# Side-chain changes in a minibinder against a DUF4304 protein

A phenylalanine in a loop of the target, a bacterial DUF4304 domain-containing protein, offers its aromatic ring to two arginines of the starting design, a helical minibinder of 77 residues. All structures and outcomes described here are computed rather than measured, and real binding may differ.

Target sequence: MTKDDFKTQFNQSAKMVGFERAFGGWFKESPECIVVLDLQKSNFADRFELNIKIYVQRMFAMHYSINKDLVKKDVGDLFRRQPATYDDIFSFEKSIDRTSRVEKLNEFFKEFVAPFTNEALSIAGIRKLAAIREIALLAAVEKELDTL

Starting binder sequence: MSEEEREERKTMEIKEATRDHESFLMSALFTAVRLTQALRNGRISREEFIKDIEQLIAQVKEGKKEFEERVERIKAQ

Predicted complex (target, then binder):
């Protein structure tokens, strides 16, 4: 499986869980939040890293609209990468059976991406994710969330 | 569980802990960027900015300590 073929499969899986492709990333939006999937090429190995970026409307007086910087330059008001158990699907250092990679990718989207990003579309969901330590919530960020 | 399976489990748990710590550090960096912007835009005072940055630094130091402790617990399993 080539990296371009992987991006095509990634796009299909992301669309199935409600993401739209734009600016080289994938976006899901609610009145409270924009969630971004940024598939970043590693500088250290022949692999991708998945950056999951969450932008909360009105945080630090910000009014977010879908644009290139949310994918390319910014890292979100909250941020995490894929769990380590899914690292292998993003690696091209070893030959992996195409069918097996696609199956694991679909499992990743169904079991992790969809439930995590659906929760991340609301302030209440973000607090729930932080409470179960699925995402880091810094004091300055929590203070801003409390103003909303 | 075989010794090989236990060592593979520990390796995976350490990798997850490292991922969590990396995500935490990235979040801290962007929080510092947002606080700087808030100061420039006049949304927070110089005094508020200093307090918030000192708290952020303390959280990063605590996070590093927590990460190191988590890794040691995993190794002790």
């Amino acid at each position: 499986m080539t990296k371009d073929d992987f991006k095509t499969q990634f796009n299909q899986s992301a669309k199935m869980v409600g993401f739209e492709r734009a600016f080289g990333g994938w976006f899901k939006e609610s009145p409270e939040c924009i969630v971004v999937l940024d598939l970043q090429k590693s500088n250290f190995a022949d692999r991708f890293e998945l950056n999951i970026k969450i932008y909360v409307q009105r945080m630090f007086a910000m009014h977010y609209s879908i644009n290139k910087d949310l994918v390319k330059k910014d890292v979100g008001d909250l941020f995490r990468r894929q769990p380590a158990t899914y690292d292998d699907i993003f690696s091209f250092e070893k030959s992996i059976d195409r069918t097996s990679r696609v199956e694991k990718l679909n499992e990743f989207f169904k079991e992790f991406v969809a439930p995590f990003t659906n929760e991340a579309l609301s302030i209440a969901g973000i607090r729930k994710l932080a409470a179960i330590r699925e995402i880091a919530l810094l004091a300055a960020v929590e203070k801003e969330l409390d103003t909303l | 569980m075989s010794e090989e399976e236990r060592e593979e489990r520990k390796t995976m748990e350490i990798k997850e802990a490292t991922r969590d710590h990396e995500s935490f550090l990235m979040s801290a960096l962007f929080t510092a960027v947002r606080l700087t912007q808030a100061l420039r835009n006049g949304r927070i005072s110089r005094e508020e900015f200093i307090k918030d940055i000192e708290q952020l630094i303390a959280q990063v130091k605590e996070g590093k300590k927590e990460f190191e402790e988590r890794v040691e617990r995993i190794k002790a399993q």

That phenylalanine is F60. The binder's first helix runs along target residues D74 to D87, its loop meets F60 and A61, and its second helix lies against L138, A139 and K143. Each round changes the current lead, the best binder so far.

## Round 1: R to H at position 43

The variant with R to H at position 43 looks like a better binder than the starting design in prediction, and becomes the current lead. This loop residue still rests on target F60 and A61, while its salt bridge to E144 becomes a hydrogen bond. A compact polar ring may suit this partly hydrophobic spot.

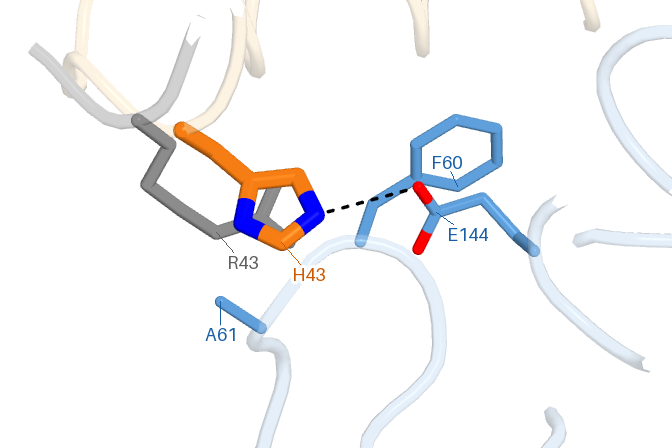
R (gray) to H (orange) at position 43, with target F60, A61 and E144 in blue. Here and below, any dashes link polar atoms that lie close in one sampled model; the text goes by what most predictions agree on, which may be fewer bonds.

## Round 2: E to A at position 16, F to Y at position 30

With E to A at position 16 and F to Y at position 30, the design is predicted to bind about as tightly as the current lead, which stays. In the first helix, alanine nearly loses touch with target A84, although binder R19 gains that contact. Tyrosine meets target V75 and F79 just as phenylalanine does.

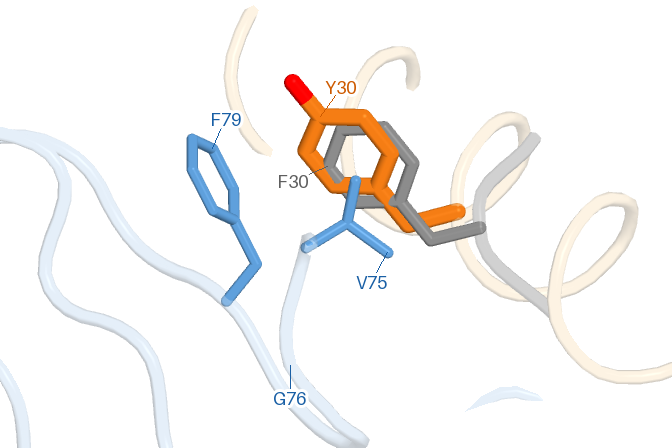
F to Y at position 30, beside target V75, G76 and F79.

## Round 3: T to V at position 31

Changing T to V at position 31 leaves computed affinity level with the current lead, and is not retained. Replacing a hydroxyl with a methyl shifts this first-helix contact from target V141 to L138, apparently an even hydrophobic trade.

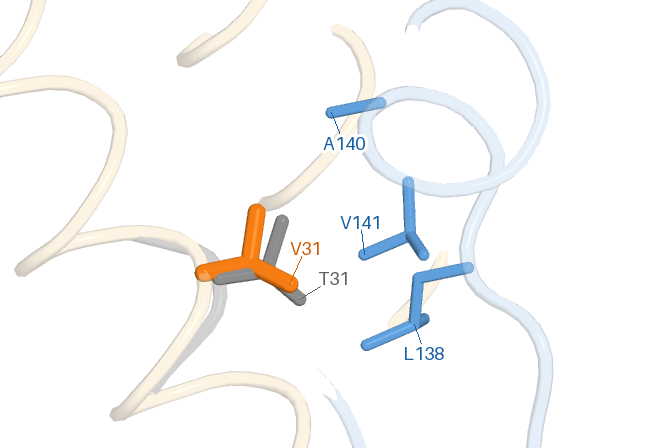
T to V at position 31, with target L138, A140 and V141.

## Round 4: E to Q at position 16, A to L at position 28

The variant with E to Q at position 16 and A to L at position 28 is modelled as a worse binder than the current lead. Glutamine adds a hydrogen bond to the backbone of target A84, and leucine presses on L138, which alanine only grazes. However, binder S23 and S27 lose their hydrogen bonds to the target backbone at R81 and F79, perhaps because the first helix shifts.

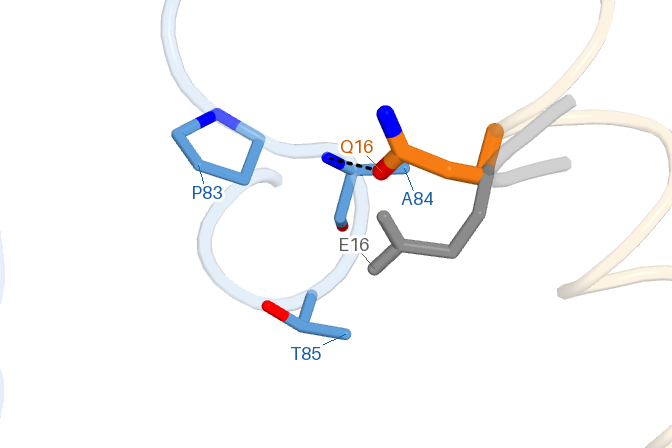
E to Q at position 16, near target P83, A84 and T85.

## Round 5: A to L at position 28, F to Y at position 30

Pairing A to L at position 28 with F to Y at position 30 gives a binder expected to hold more loosely than the current lead. Leucine again reaches target L138 and tyrosine keeps V75 and F79, so the contacts do not explain the decline. Leucine, common to both weaker variants, is the likelier cause, though it is never tested alone.

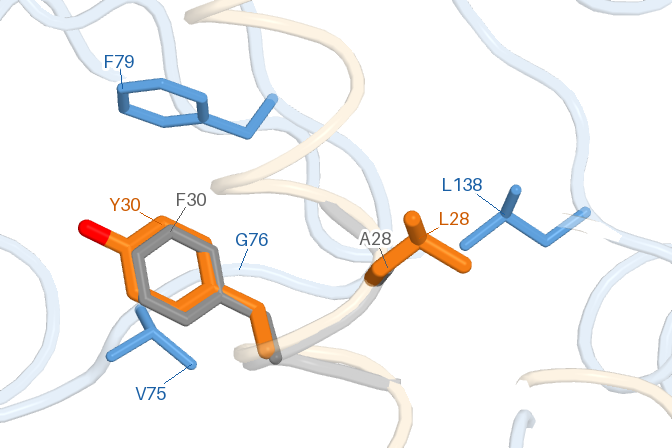
A to L at position 28 and F to Y at position 30, with target V75, F79 and L138.

## Round 6: Q to M at position 59

With Q to M at position 59, predicted affinity falls below that of the current lead. Glutamine, in the second helix, touches target L138 and A139 and hydrogen-bonds to the A139 backbone; methionine keeps only L138. Binder Q55 and L56 also lose contacts, suggesting that the hydrogen bond helps seat this helix.

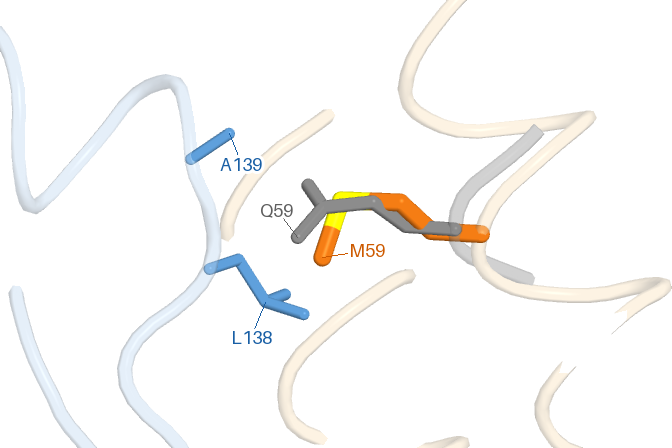
Q to M at position 59, beside target L138 and A139.

## Round 7: M to H at position 12, H to Y at position 43

The variant with M to H at position 12 and H to Y at position 43 looks neither better nor worse than the current lead in prediction, and is set aside. Either residue at 12 merely brushes target T85. Tyrosine reproduces histidine's contacts with target F60, A61 and E144, adding some packing against E144.

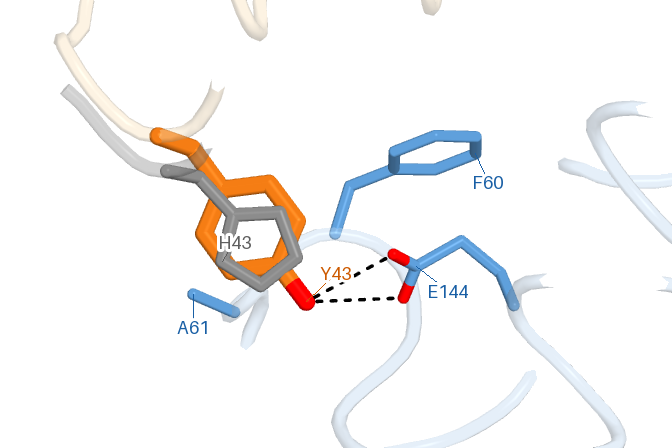
H to Y at position 43, with target F60, A61 and E144.

## Round 8: A to F at position 38

Changing A to F at position 38 yields a binder predicted to be far looser than the current lead. Alanine scarcely reaches target F60, whereas phenylalanine lies against both F60 and E144. Binder R34 loses its salt bridge to target D74, and although salt bridges form elsewhere, the ring probably demands more room than this site has.

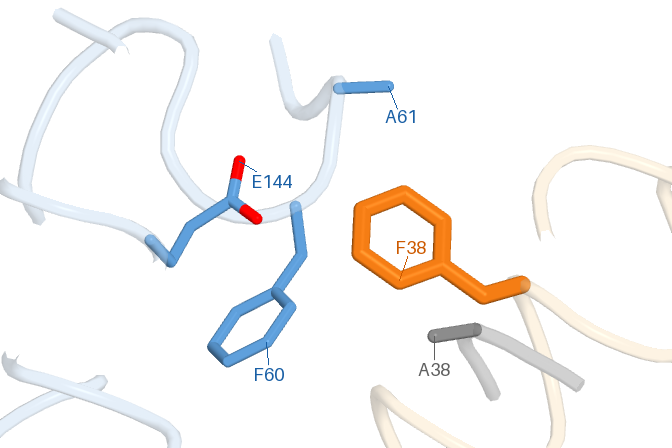
A to F at position 38, near target F60, A61 and E144.

## Round 9: L to A at position 35, D to A at position 52

With L to A at position 35 and D to A at position 52, computed affinity drops far below that of the current lead. The alanines give up leucine's hydrophobic contact with target A140 and aspartate's salt bridge to K143. Each helix thus loses a foothold, and their shares of the cost cannot be separated.

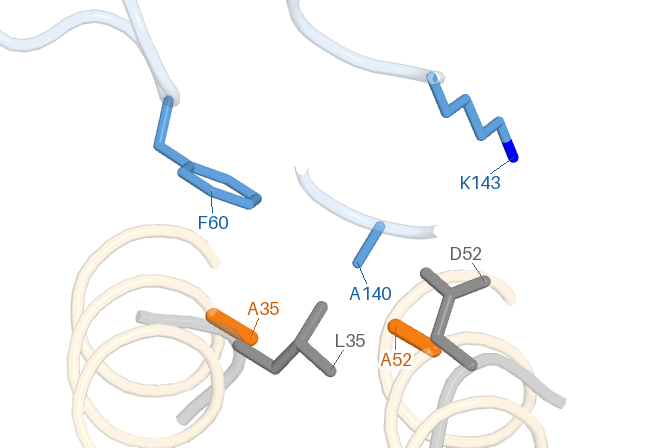
L to A at position 35 and D to A at position 52, with target F60, A140 and K143.

## Round 10: E to Q at position 16, I to K at position 44

The variant with E to Q at position 16 and I to K at position 44 is modelled as a better binder than the current lead, and both changes carry forward. Glutamine again bonds to the backbone of target A84. In the loop, where isoleucine has no lasting contact, lysine lies against target F60 and pairs with E144, despite the nearby positive K143. Either change, or both, may supply the gain.

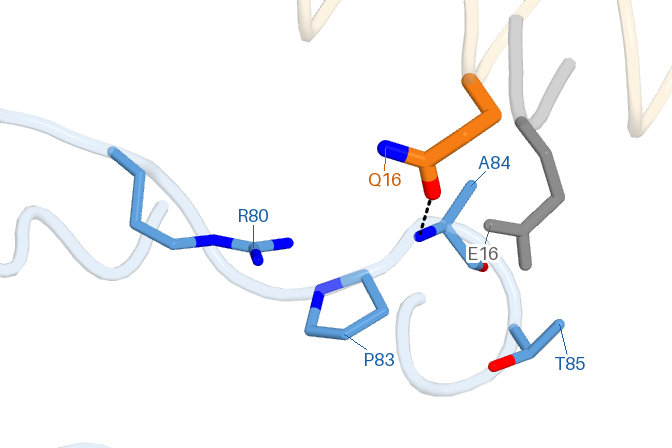
E to Q at position 16, with target R80, P83, A84 and T85.

## Round 11: Q to E at position 59

With Q to E at position 59, the design is expected to bind about as tightly as the current lead, which stays. Glutamate preserves the contacts with target L138 and A139, including the backbone hydrogen bond that methionine lacks. That bond seems to matter more than charge.

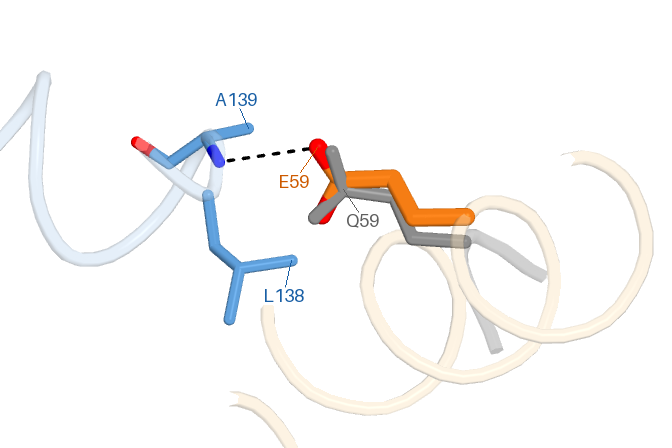
Q to E at position 59, beside target L138 and A139.

## Round 12: R to D at position 19

Changing R to D at position 19 lowers predicted affinity relative to the current lead. Arginine extends from the first helix across target R81, Q82 and A84, bonding to the Q82 backbone and forming a salt bridge with D87. The short aspartate loses all of this and probably repels D87.

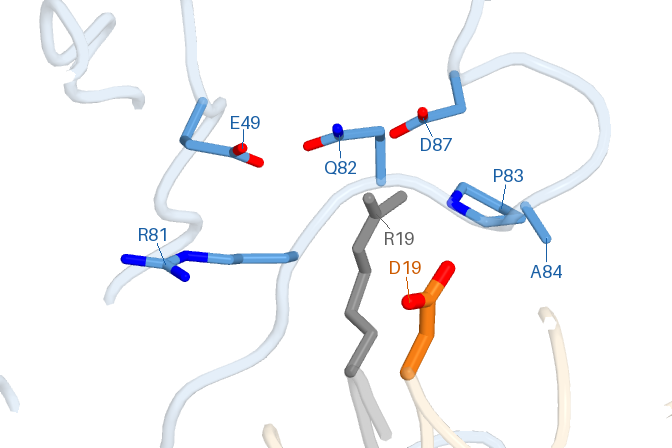
R to D at position 19, with target R81, Q82, A84 and D87.

## Round 13: S to L at position 23, D to Y at position 52

The variant with S to L at position 23 and D to Y at position 52 looks like a worse binder than the current lead in prediction. Leucine touches target R80 and R81, where serine touches F79 and R80. Tyrosine exchanges the salt bridge to target K143 for packing against A139, A140 and K143. Bulky neutral groups may be poor partners for these positive residues, but neither change is isolated.

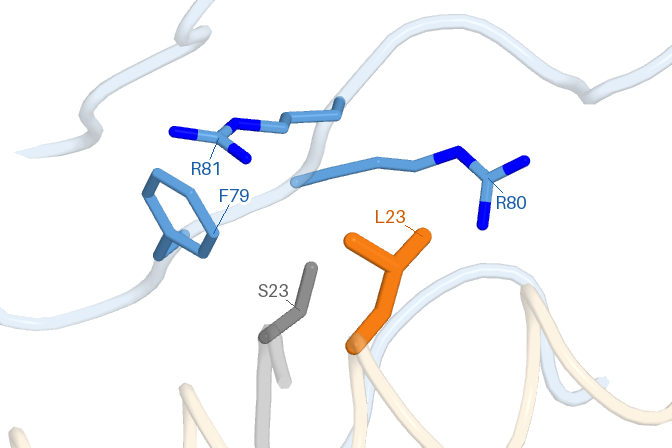
S to L at position 23, beside target F79, R80 and R81.

## Round 14: F to H at position 30

Changing F to H at position 30 gives a binder predicted to be about as tight as the current lead, so phenylalanine stays. Histidine keeps target V75 and G76, leaves D74 and hydrogen-bonds to D77. This mixed hydrophobic and acidic surface appears to accept either ring.

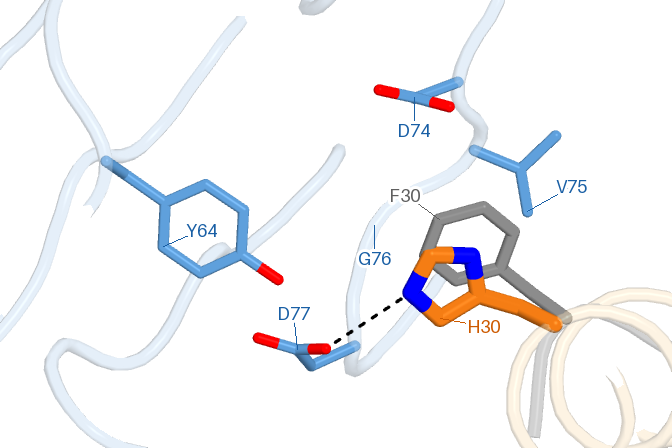
F to H at position 30, with target D74, V75, G76 and D77.

## Round 15: R to E at position 34

With R to E at position 34, computed affinity decreases from that of the current lead. This first-helix arginine nestles against target F60, M62 and Y64, with a hydrogen bond to Y64 and a salt bridge to D77. Glutamate still touches F60 but loses both polar links, and presumably turns attraction to D77 into repulsion.

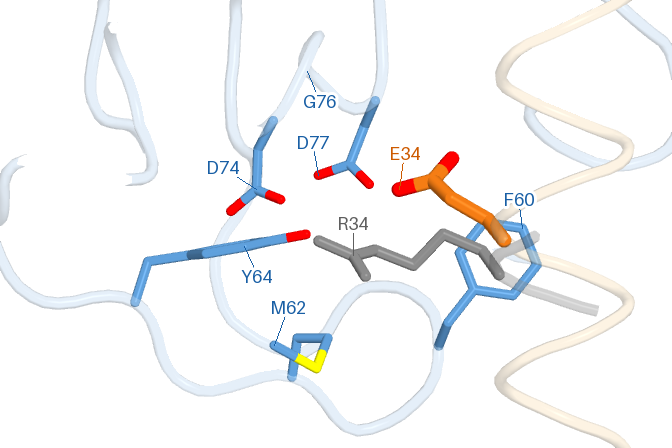
R to E at position 34, among target F60, M62, Y64 and D77.

## Round 16: Q to M at position 55

The variant with Q to M at position 55 is modelled as neither better nor worse than the current lead, and is not kept. Methionine extends the second helix's contact from target A139 to A140 as well. Losses may offset this, as binder L35 leaves A140 and binder H43 no longer bonds to target E144.

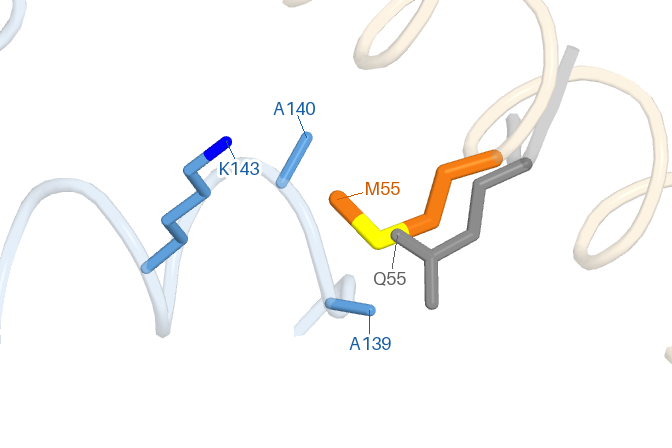
Q to M at position 55, near target A139, A140 and K143.

## Round 17: H to Q at position 43

With H to Q at position 43, binding is expected to be about as tight as in the current lead, so histidine stays. Glutamine only skims target F60 and A61 and lacks the hydrogen bond to E144. Those contacts seem dispensable here, possibly because binder K44 now also engages F60 and E144.

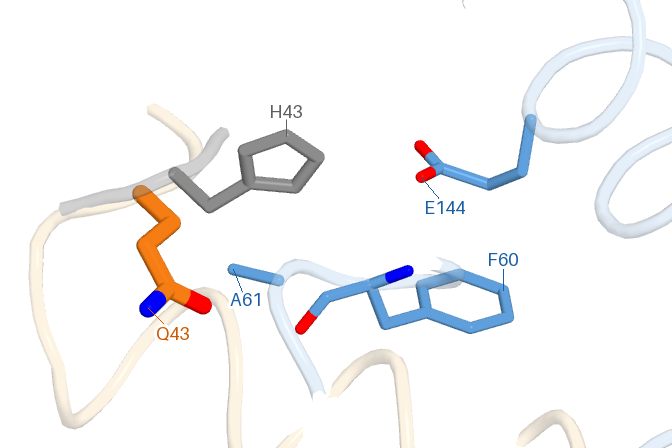
H to Q at position 43, with target F60, A61 and E144.

## Round 18: S to D at position 23

Changing S to D at position 23 raises predicted affinity above that of the current lead, and is retained. Aspartate keeps serine's contacts with target F79 and R80, and adds both a backbone hydrogen bond and a salt bridge to R81. A short acid plausibly complements this positively charged strand in a way that serine and leucine cannot.

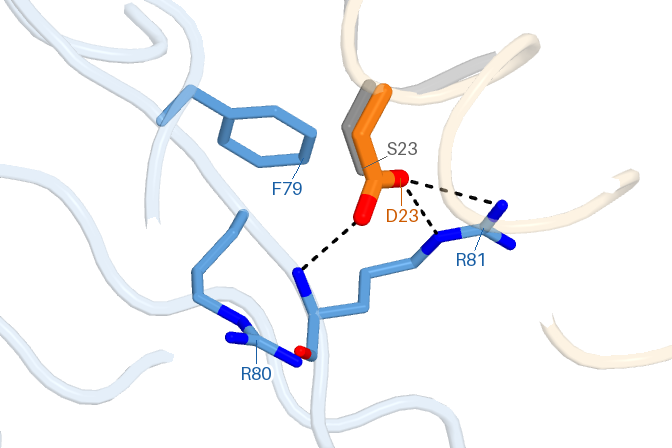
S to D at position 23, beside target F79, R80 and R81.

## The resulting design

The best design overall combines R to H at position 43, E to Q at position 16, I to K at position 44 and S to D at position 23. It is predicted to bind far better than the starting design, with a confidently modelled interface.

Final binder sequence: MSEEEREERKTMEIKQATRDHEDFLMSALFTAVRLTQALRNGHKSREEFIKDIEQLIAQVKEGKKEFEERVERIKAQ

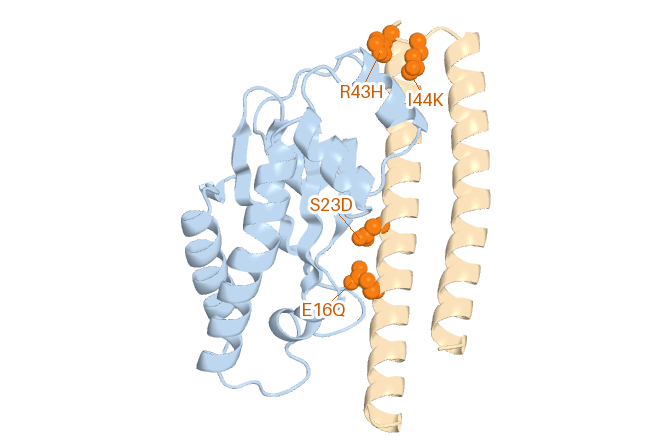
The final complex, with the target pale blue, the binder pale orange and the changed side chains as orange spheres.

## What this target wants from a binder

The predictions favor charges matched locally to the target. The clearest cases are arginine at binder position 19 for target D87, aspartate at 23 for R81, and arginine at 34 for D77 and Y64. Position 59 is best served by glutamine or glutamate, which bond to the backbone of target A139. With support only from paired changes, the predictions also favor glutamine at 16 for target A84, leucine at 35 for A140, lysine at 44 for E144 and aspartate at 52 for K143.

At binder position 43, histidine is preferred to arginine, and tyrosine or glutamine appears comparable to histidine. Positions 12, 30, 31 and 55 tolerate the alternatives tried. The predictions argue against reversing the charge at 19 or 34, removing the hydrogen bond at 59, and adding bulk at 38 or probably 28, where additional contact accompanies weaker computed binding.